The starting design was a helical minibinder of 75 residues, and the model found no settled way for it to sit on its target, a bacterial ferredoxin. All structures and changes in binding described here were computed predictions, not observations.

Target sequence: MRITDFLVMDGEGDQIPADPHGNHVAFNCFECGYPVVAGSLEKERGSDEDCPAACRGCGAEYFVDLRLGSKKMYIHLL

Starting binder sequence: SSEKERAIVRFLFEEFQKRKKELGIDSVSDEEALSIMIALARIGLRAEREGKVKVTDEQLLEEAIDEAKIVVRNQ

Each mutant was made from the template, meaning the best design up to that point, and compared with it.

The first mutant combined V71G and N74S, near the end of the binder's third helix, and was about as likely to bind as the template, by the model. Both side chains became smaller, but neither design had a reliable placement from which to read contacts. The starting design remained the template.

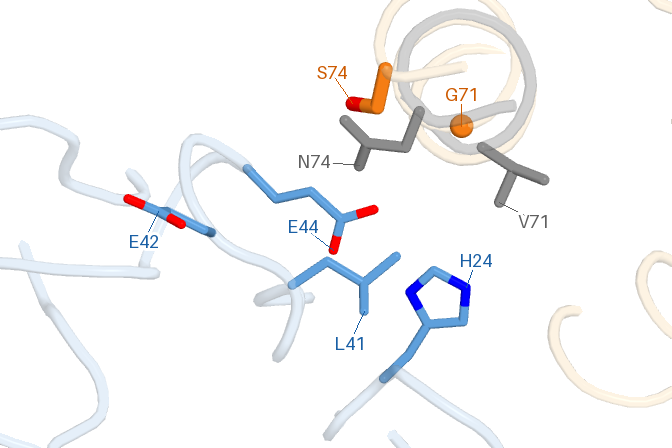
Binder mutations V71G and N74S with target H24, L41, E42 and E44, showing old side chains in gray, new ones in orange and target residues in blue. The close-ups each come from a single predicted structure, whose polar contacts are dashed; the text counts only contacts that most of the models share.

A47L in the second helix, together with E63D in the third, was predicted to be harmful. One mutation added hydrophobic bulk and the other shortened an acidic side chain. With the binder's position still uncertain, no contact could explain the loss, and neither was kept.

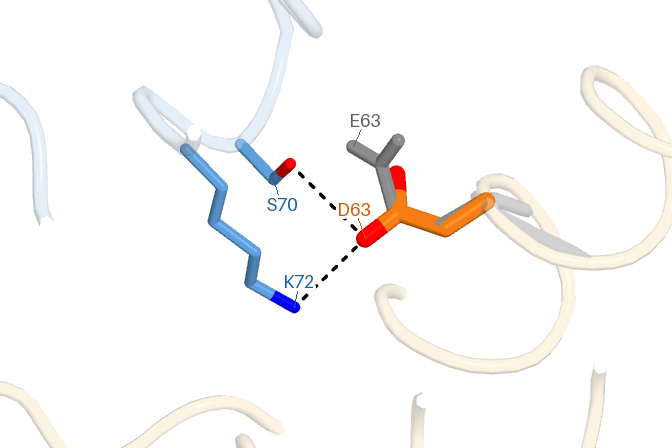
Binder E63D with target S70 and K72, the old binder superimposed on the new pose.

Pairing I36R in the second helix with V53M in the following loop made the design far more likely to bind, by the model. The binder now took a definite position. Its R36 formed a salt bridge with target D19, hydrogen-bonded to that residue's backbone and lay against target H21 and H24. Binder M53 rested on target C32 and Y34, suitable partners for a flexible, nonpolar side chain. Either mutation could have anchored the complex, and both entered the template.

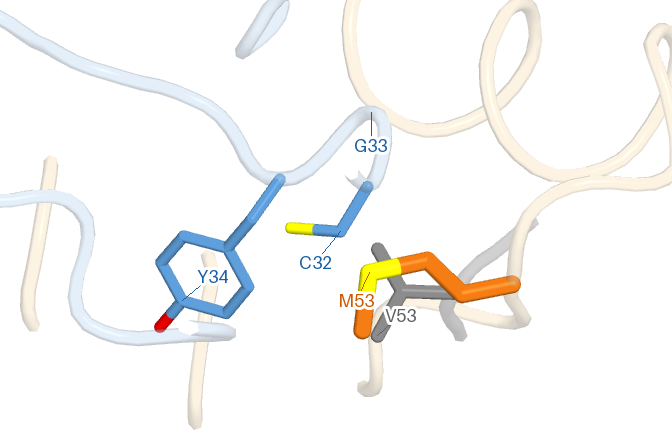
Binder V53M with target C32, G33 and Y34.

I43V, alone in the second helix, was expected to help. Isoleucine had touched target A26, F27, N28 and P35, with a backbone hydrogen bond to N28. Valine preserved all of this and also met target D19. Nearby, the salt bridge to D19 passed from binder R36 to R46, and binder A39 and R42 gained contacts, while E32 and R36 lost hydrogen bonds. The benefit may have come from this resettling of the helix against the target's strands. V43 was carried forward.

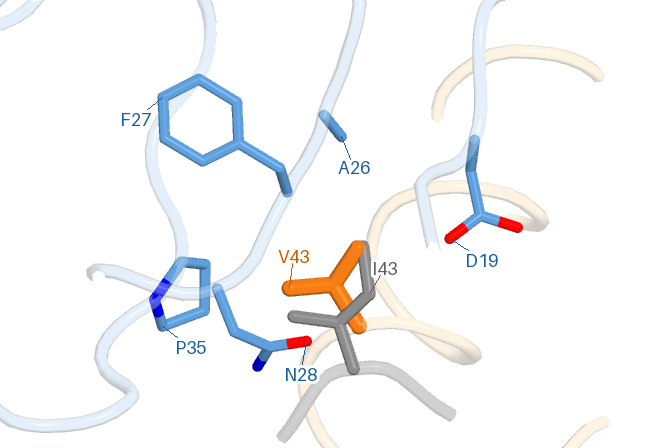
Binder I43V with target D19, A26, F27, N28 and P35.

The third-helix mutation Q59N was predicted to be very harmful. Both amides touched target Y34, but with the shorter one, binder E63 lost its hydrogen bond and packing with that tyrosine, and binder M53 left target G33. New contacts from binder V55 to target Y34 and from E63 to target R56 apparently did not compensate. The template kept glutamine.

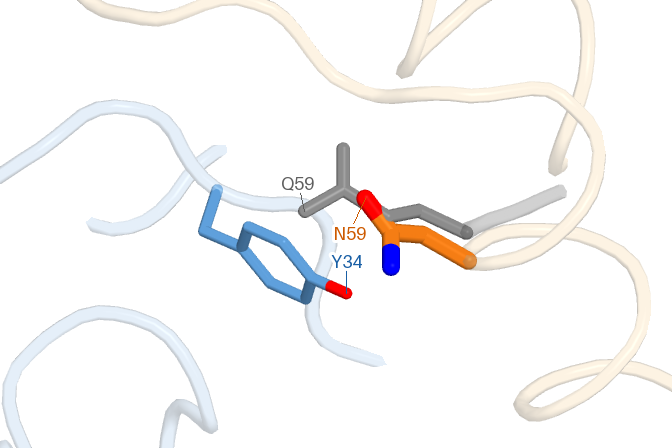
Binder Q59N with target Y34.

S35D and V43R, both in the second helix, were together expected to help greatly. Binder position 35 only grazed target H21, before and after. R43 retained the packing on target A26, F27, N28 and P35 and the backbone hydrogen bond, while adding contact with target P17, a further hydrogen bond to N28 and a salt bridge with D19. Binder R46 gave up its own bridge, and binder E32 and R36 recovered their hydrogen bonds to target H21 and the D19 backbone, respectively.

Arginine plausibly suited this site because its long stem could pack while its charged tip reached the acid, although its effect was not separated from that of S35D. The double mutant became the template.

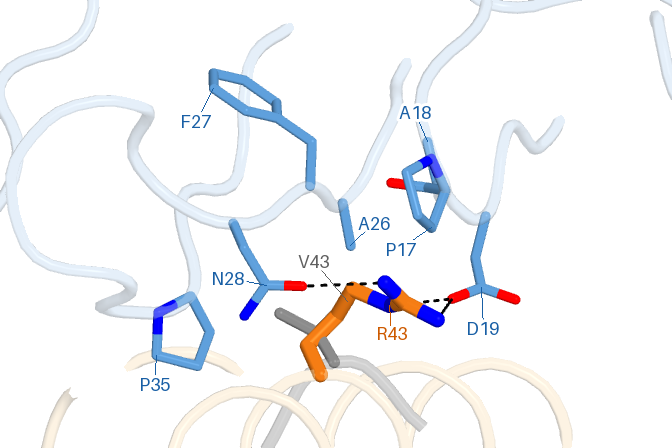
Binder V43R with target P17, D19, A26, F27, N28 and P35.

A mutant carrying E63Y and I70M in the third helix was less likely to bind, by the model. Binder E63 had hydrogen-bonded to target Y34 and paired with the charge of target R56. Tyrosine gave up both interactions for broader packing and a hydrogen bond to the backbone of target V37. M70 kept contact with target E44 but exchanged H24 for R45. The added packing seemed a poor substitute for the acid's polar bonds, and the pair was dropped.

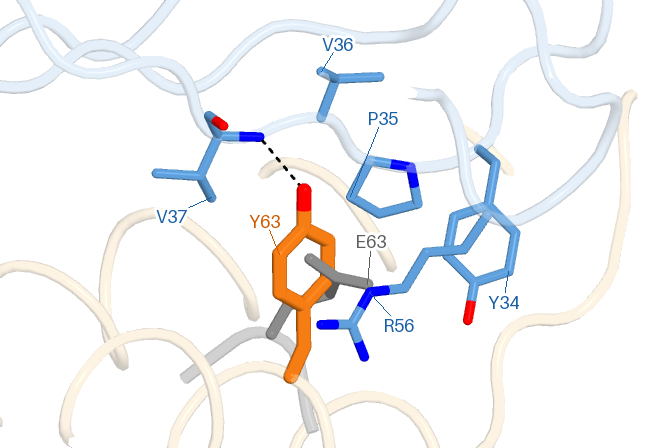
Binder E63Y with target Y34, P35, V36, V37 and R56.

R42I with E62Y was expected to hurt badly. In the template, binder R42 only brushed target D19, whereas E62 formed a salt bridge with target R56. The mutant could no longer be placed reliably and was discarded. Loss of that bridge was a plausible cause, though R42I could have contributed.

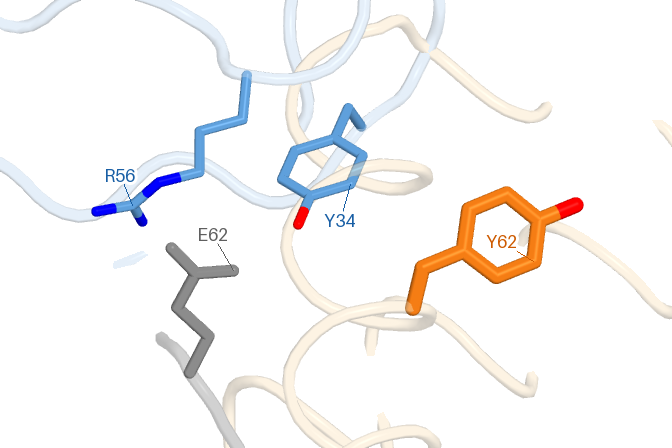
Binder E62Y with target Y34 and R56, the mutant superimposed on the template's pose.

On its own, A47R left the design far less likely to bind, by the model. The binder's small alanine had sat against target G33, and with arginine there was no dependable pose. Because glycine lets a neighbouring helix approach closely, there was probably too little room for a long, charged side chain. Alanine stayed.

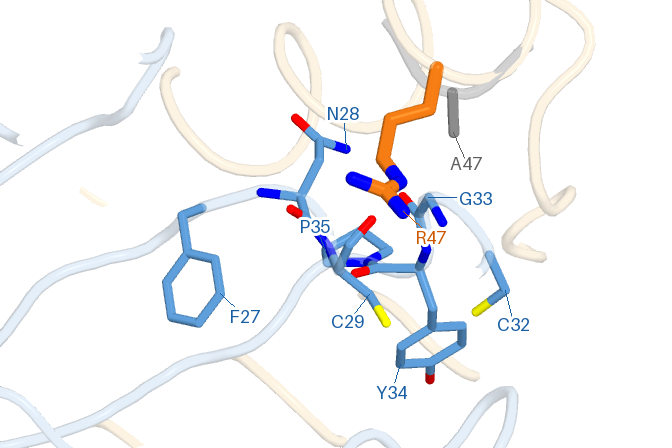
Binder A47R with target N28, C32, G33 and Y34, the mutant overlaid on the template's pose.

The combination of E32H and E67R was predicted to be strongly harmful. Each binder glutamate had hydrogen-bonded to a target histidine, E32 to H21 and E67 to H24, with E67 also touching target V37. The mutant sat differently, and neither new residue held a lasting contact. This suggested that one or both histidines favored an acidic partner, and the glutamates were retained.

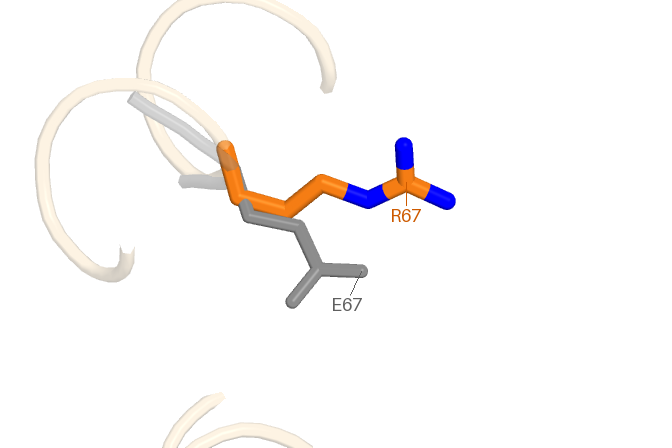
Binder E67R, with the old binder overlaid on the new pose and no target residue near enough to draw.

K52R in the loop and E63I in the third helix were expected to hurt considerably. Binder R52 kept the lysine's contact with target G33, added C32 and hydrogen-bonded to the backbone of target E31. I63 lay against target Y34 and P35 but could supply neither the hydrogen bond to Y34 nor the bridge to R56. Binder E32 also lost hold of target H21. The polar losses probably outweighed the loop's gains, and the template stood.

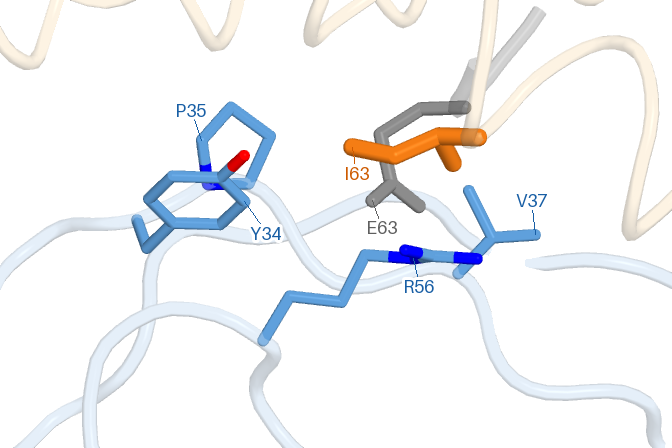
Binder E63I with target Y34, P35, V37 and R56.

With E32L and R43Q, the design was much less likely to bind, by the model. Leucine could not reproduce the hydrogen bond to target H21, and glutamine lacked the charge to pair with target D19. The binder shifted, neither new side chain engaged the target steadily, and binder R36 and A39 lost contacts too. The damage could not be assigned to either mutation alone, and both were rejected.

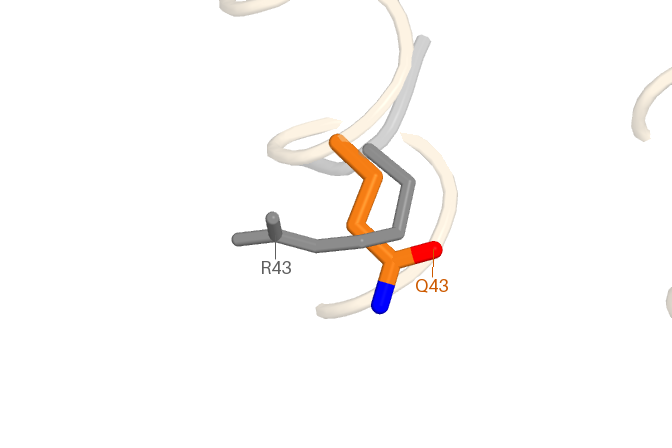
Binder R43Q, with the old binder superimposed on the new pose and no target residue within drawing range.

E63F plus I70K was predicted to be highly harmful. Phenylalanine removed the acid that had engaged target Y34 and R56, while lysine replaced a hydrophobic contact with target H24 and E44. Although lysine might in principle have paired with E44, the binder moved and neither new residue found a stable partner. This mutant was set aside.

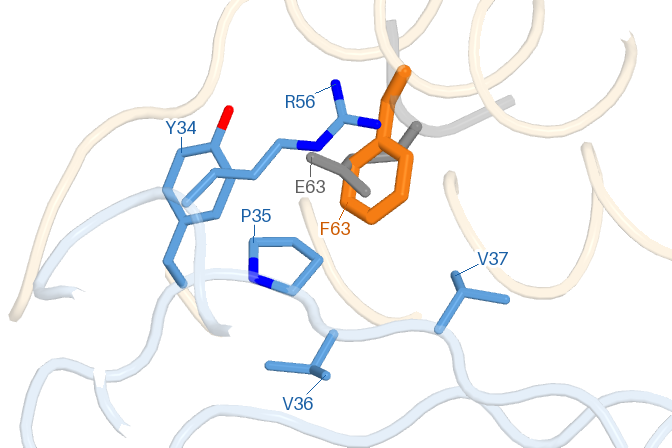
Binder E63F with target Y34, P35, V36, V37 and R56.

Introducing E32K and Q59W was expected to hurt severely. The first reversed the charge facing target H21, and the second put a bulky ring where glutamine had met target Y34. Either could have disrupted the fit, but the pose was too uncertain to tell. Neither was adopted.

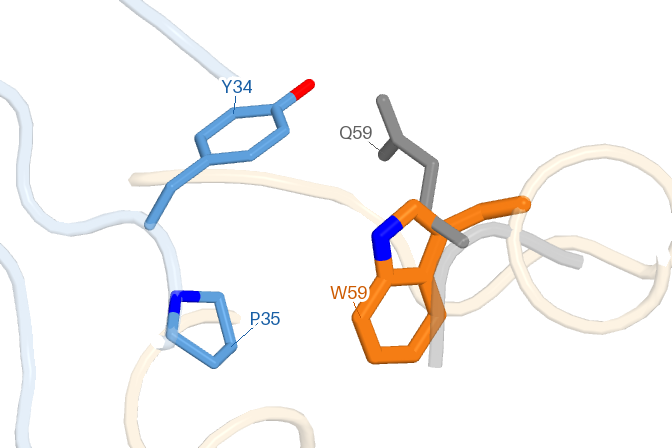
Binder Q59W with target Y34 and P35.

E62D and E67H, both in the third helix, made binding far less likely, by the model. Aspartate kept the charge that had paired with target R56 but had less reach, and histidine replaced the acid bonded to target H24. No trustworthy placement emerged, so these remained only possible explanations. The template was unchanged.

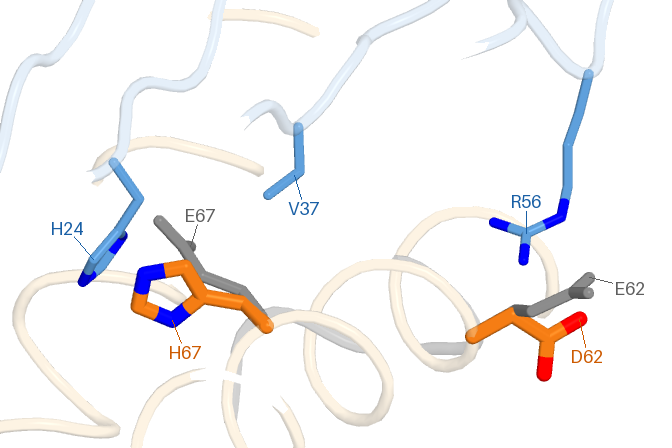
Binder E62D and E67H with target H24, V37 and R56, the mutant overlaid on the template's pose.

Q59F combined with D66N was predicted to be very harmful. Binder F59 extended its packing from target Y34 to P35 and R56. However, binder D66 had formed salt bridges with target R45 and R56, and the similarly sized but neutral asparagine made no persistent contact. Binder E32 and R36 also lost their hydrogen bonds. The missing charge was a likely, though unisolated, cause, and the pair was not kept.

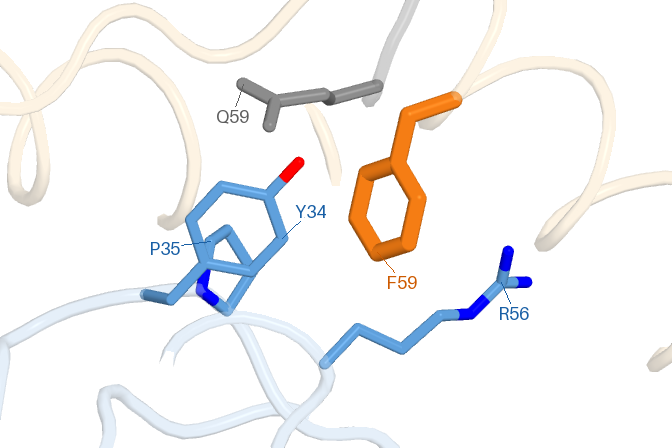
Binder Q59F with target Y34, P35 and R56.

The best design overall was therefore the template carrying S35D, I36R, I43R (reached through valine) and V53M. It had a confidently predicted interface and was far more likely to bind than the starting design, by the model.

Final binder sequence: SSEKERAIVRFLFEEFQKRKKELGIDSVSDEEALDRMIALARRGLRAEREGKMKVTDEQLLEEAIDEAKIVVRNQ

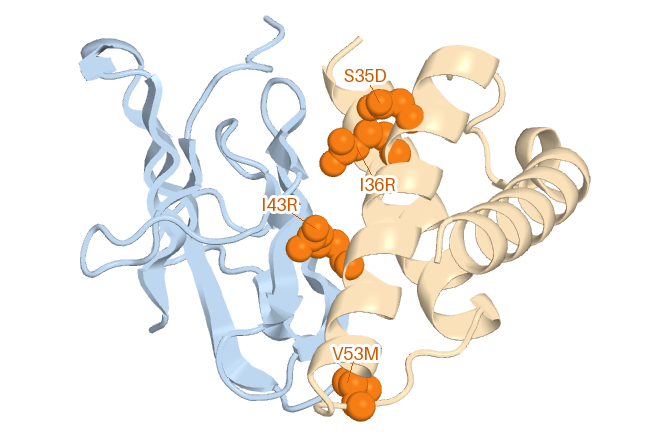
The whole final complex, with the target in pale blue, the binder in pale orange and side chains that differ from the start as orange spheres.

Taken together, the predictions favored a binder that packed against the target's strands and matched the charges around them. On the binder's second helix, this meant arginines at 36 and 43 to engage target D19, with R43 also lying across target A26 to N28, and a glutamate at 32 to hydrogen-bond with target H21. A small residue at binder position 47 suited target G33, while methionine at 53 and glutamine at 59 fitted against target Y34. On the third helix the predictions favored acids: E62, E63 and D66 around target R56, with E63 also bonding to target Y34, D66 to target R45 and E67 to target H24.

The predictions argued against arginine at binder position 47, against shortening Q59, and against trading the interface's charged residues for hydrophobic or aromatic ones, although that last lesson rested on paired mutations. Even where such mutants gained packing, the model preferred the design that kept its salt bridges and hydrogen bonds.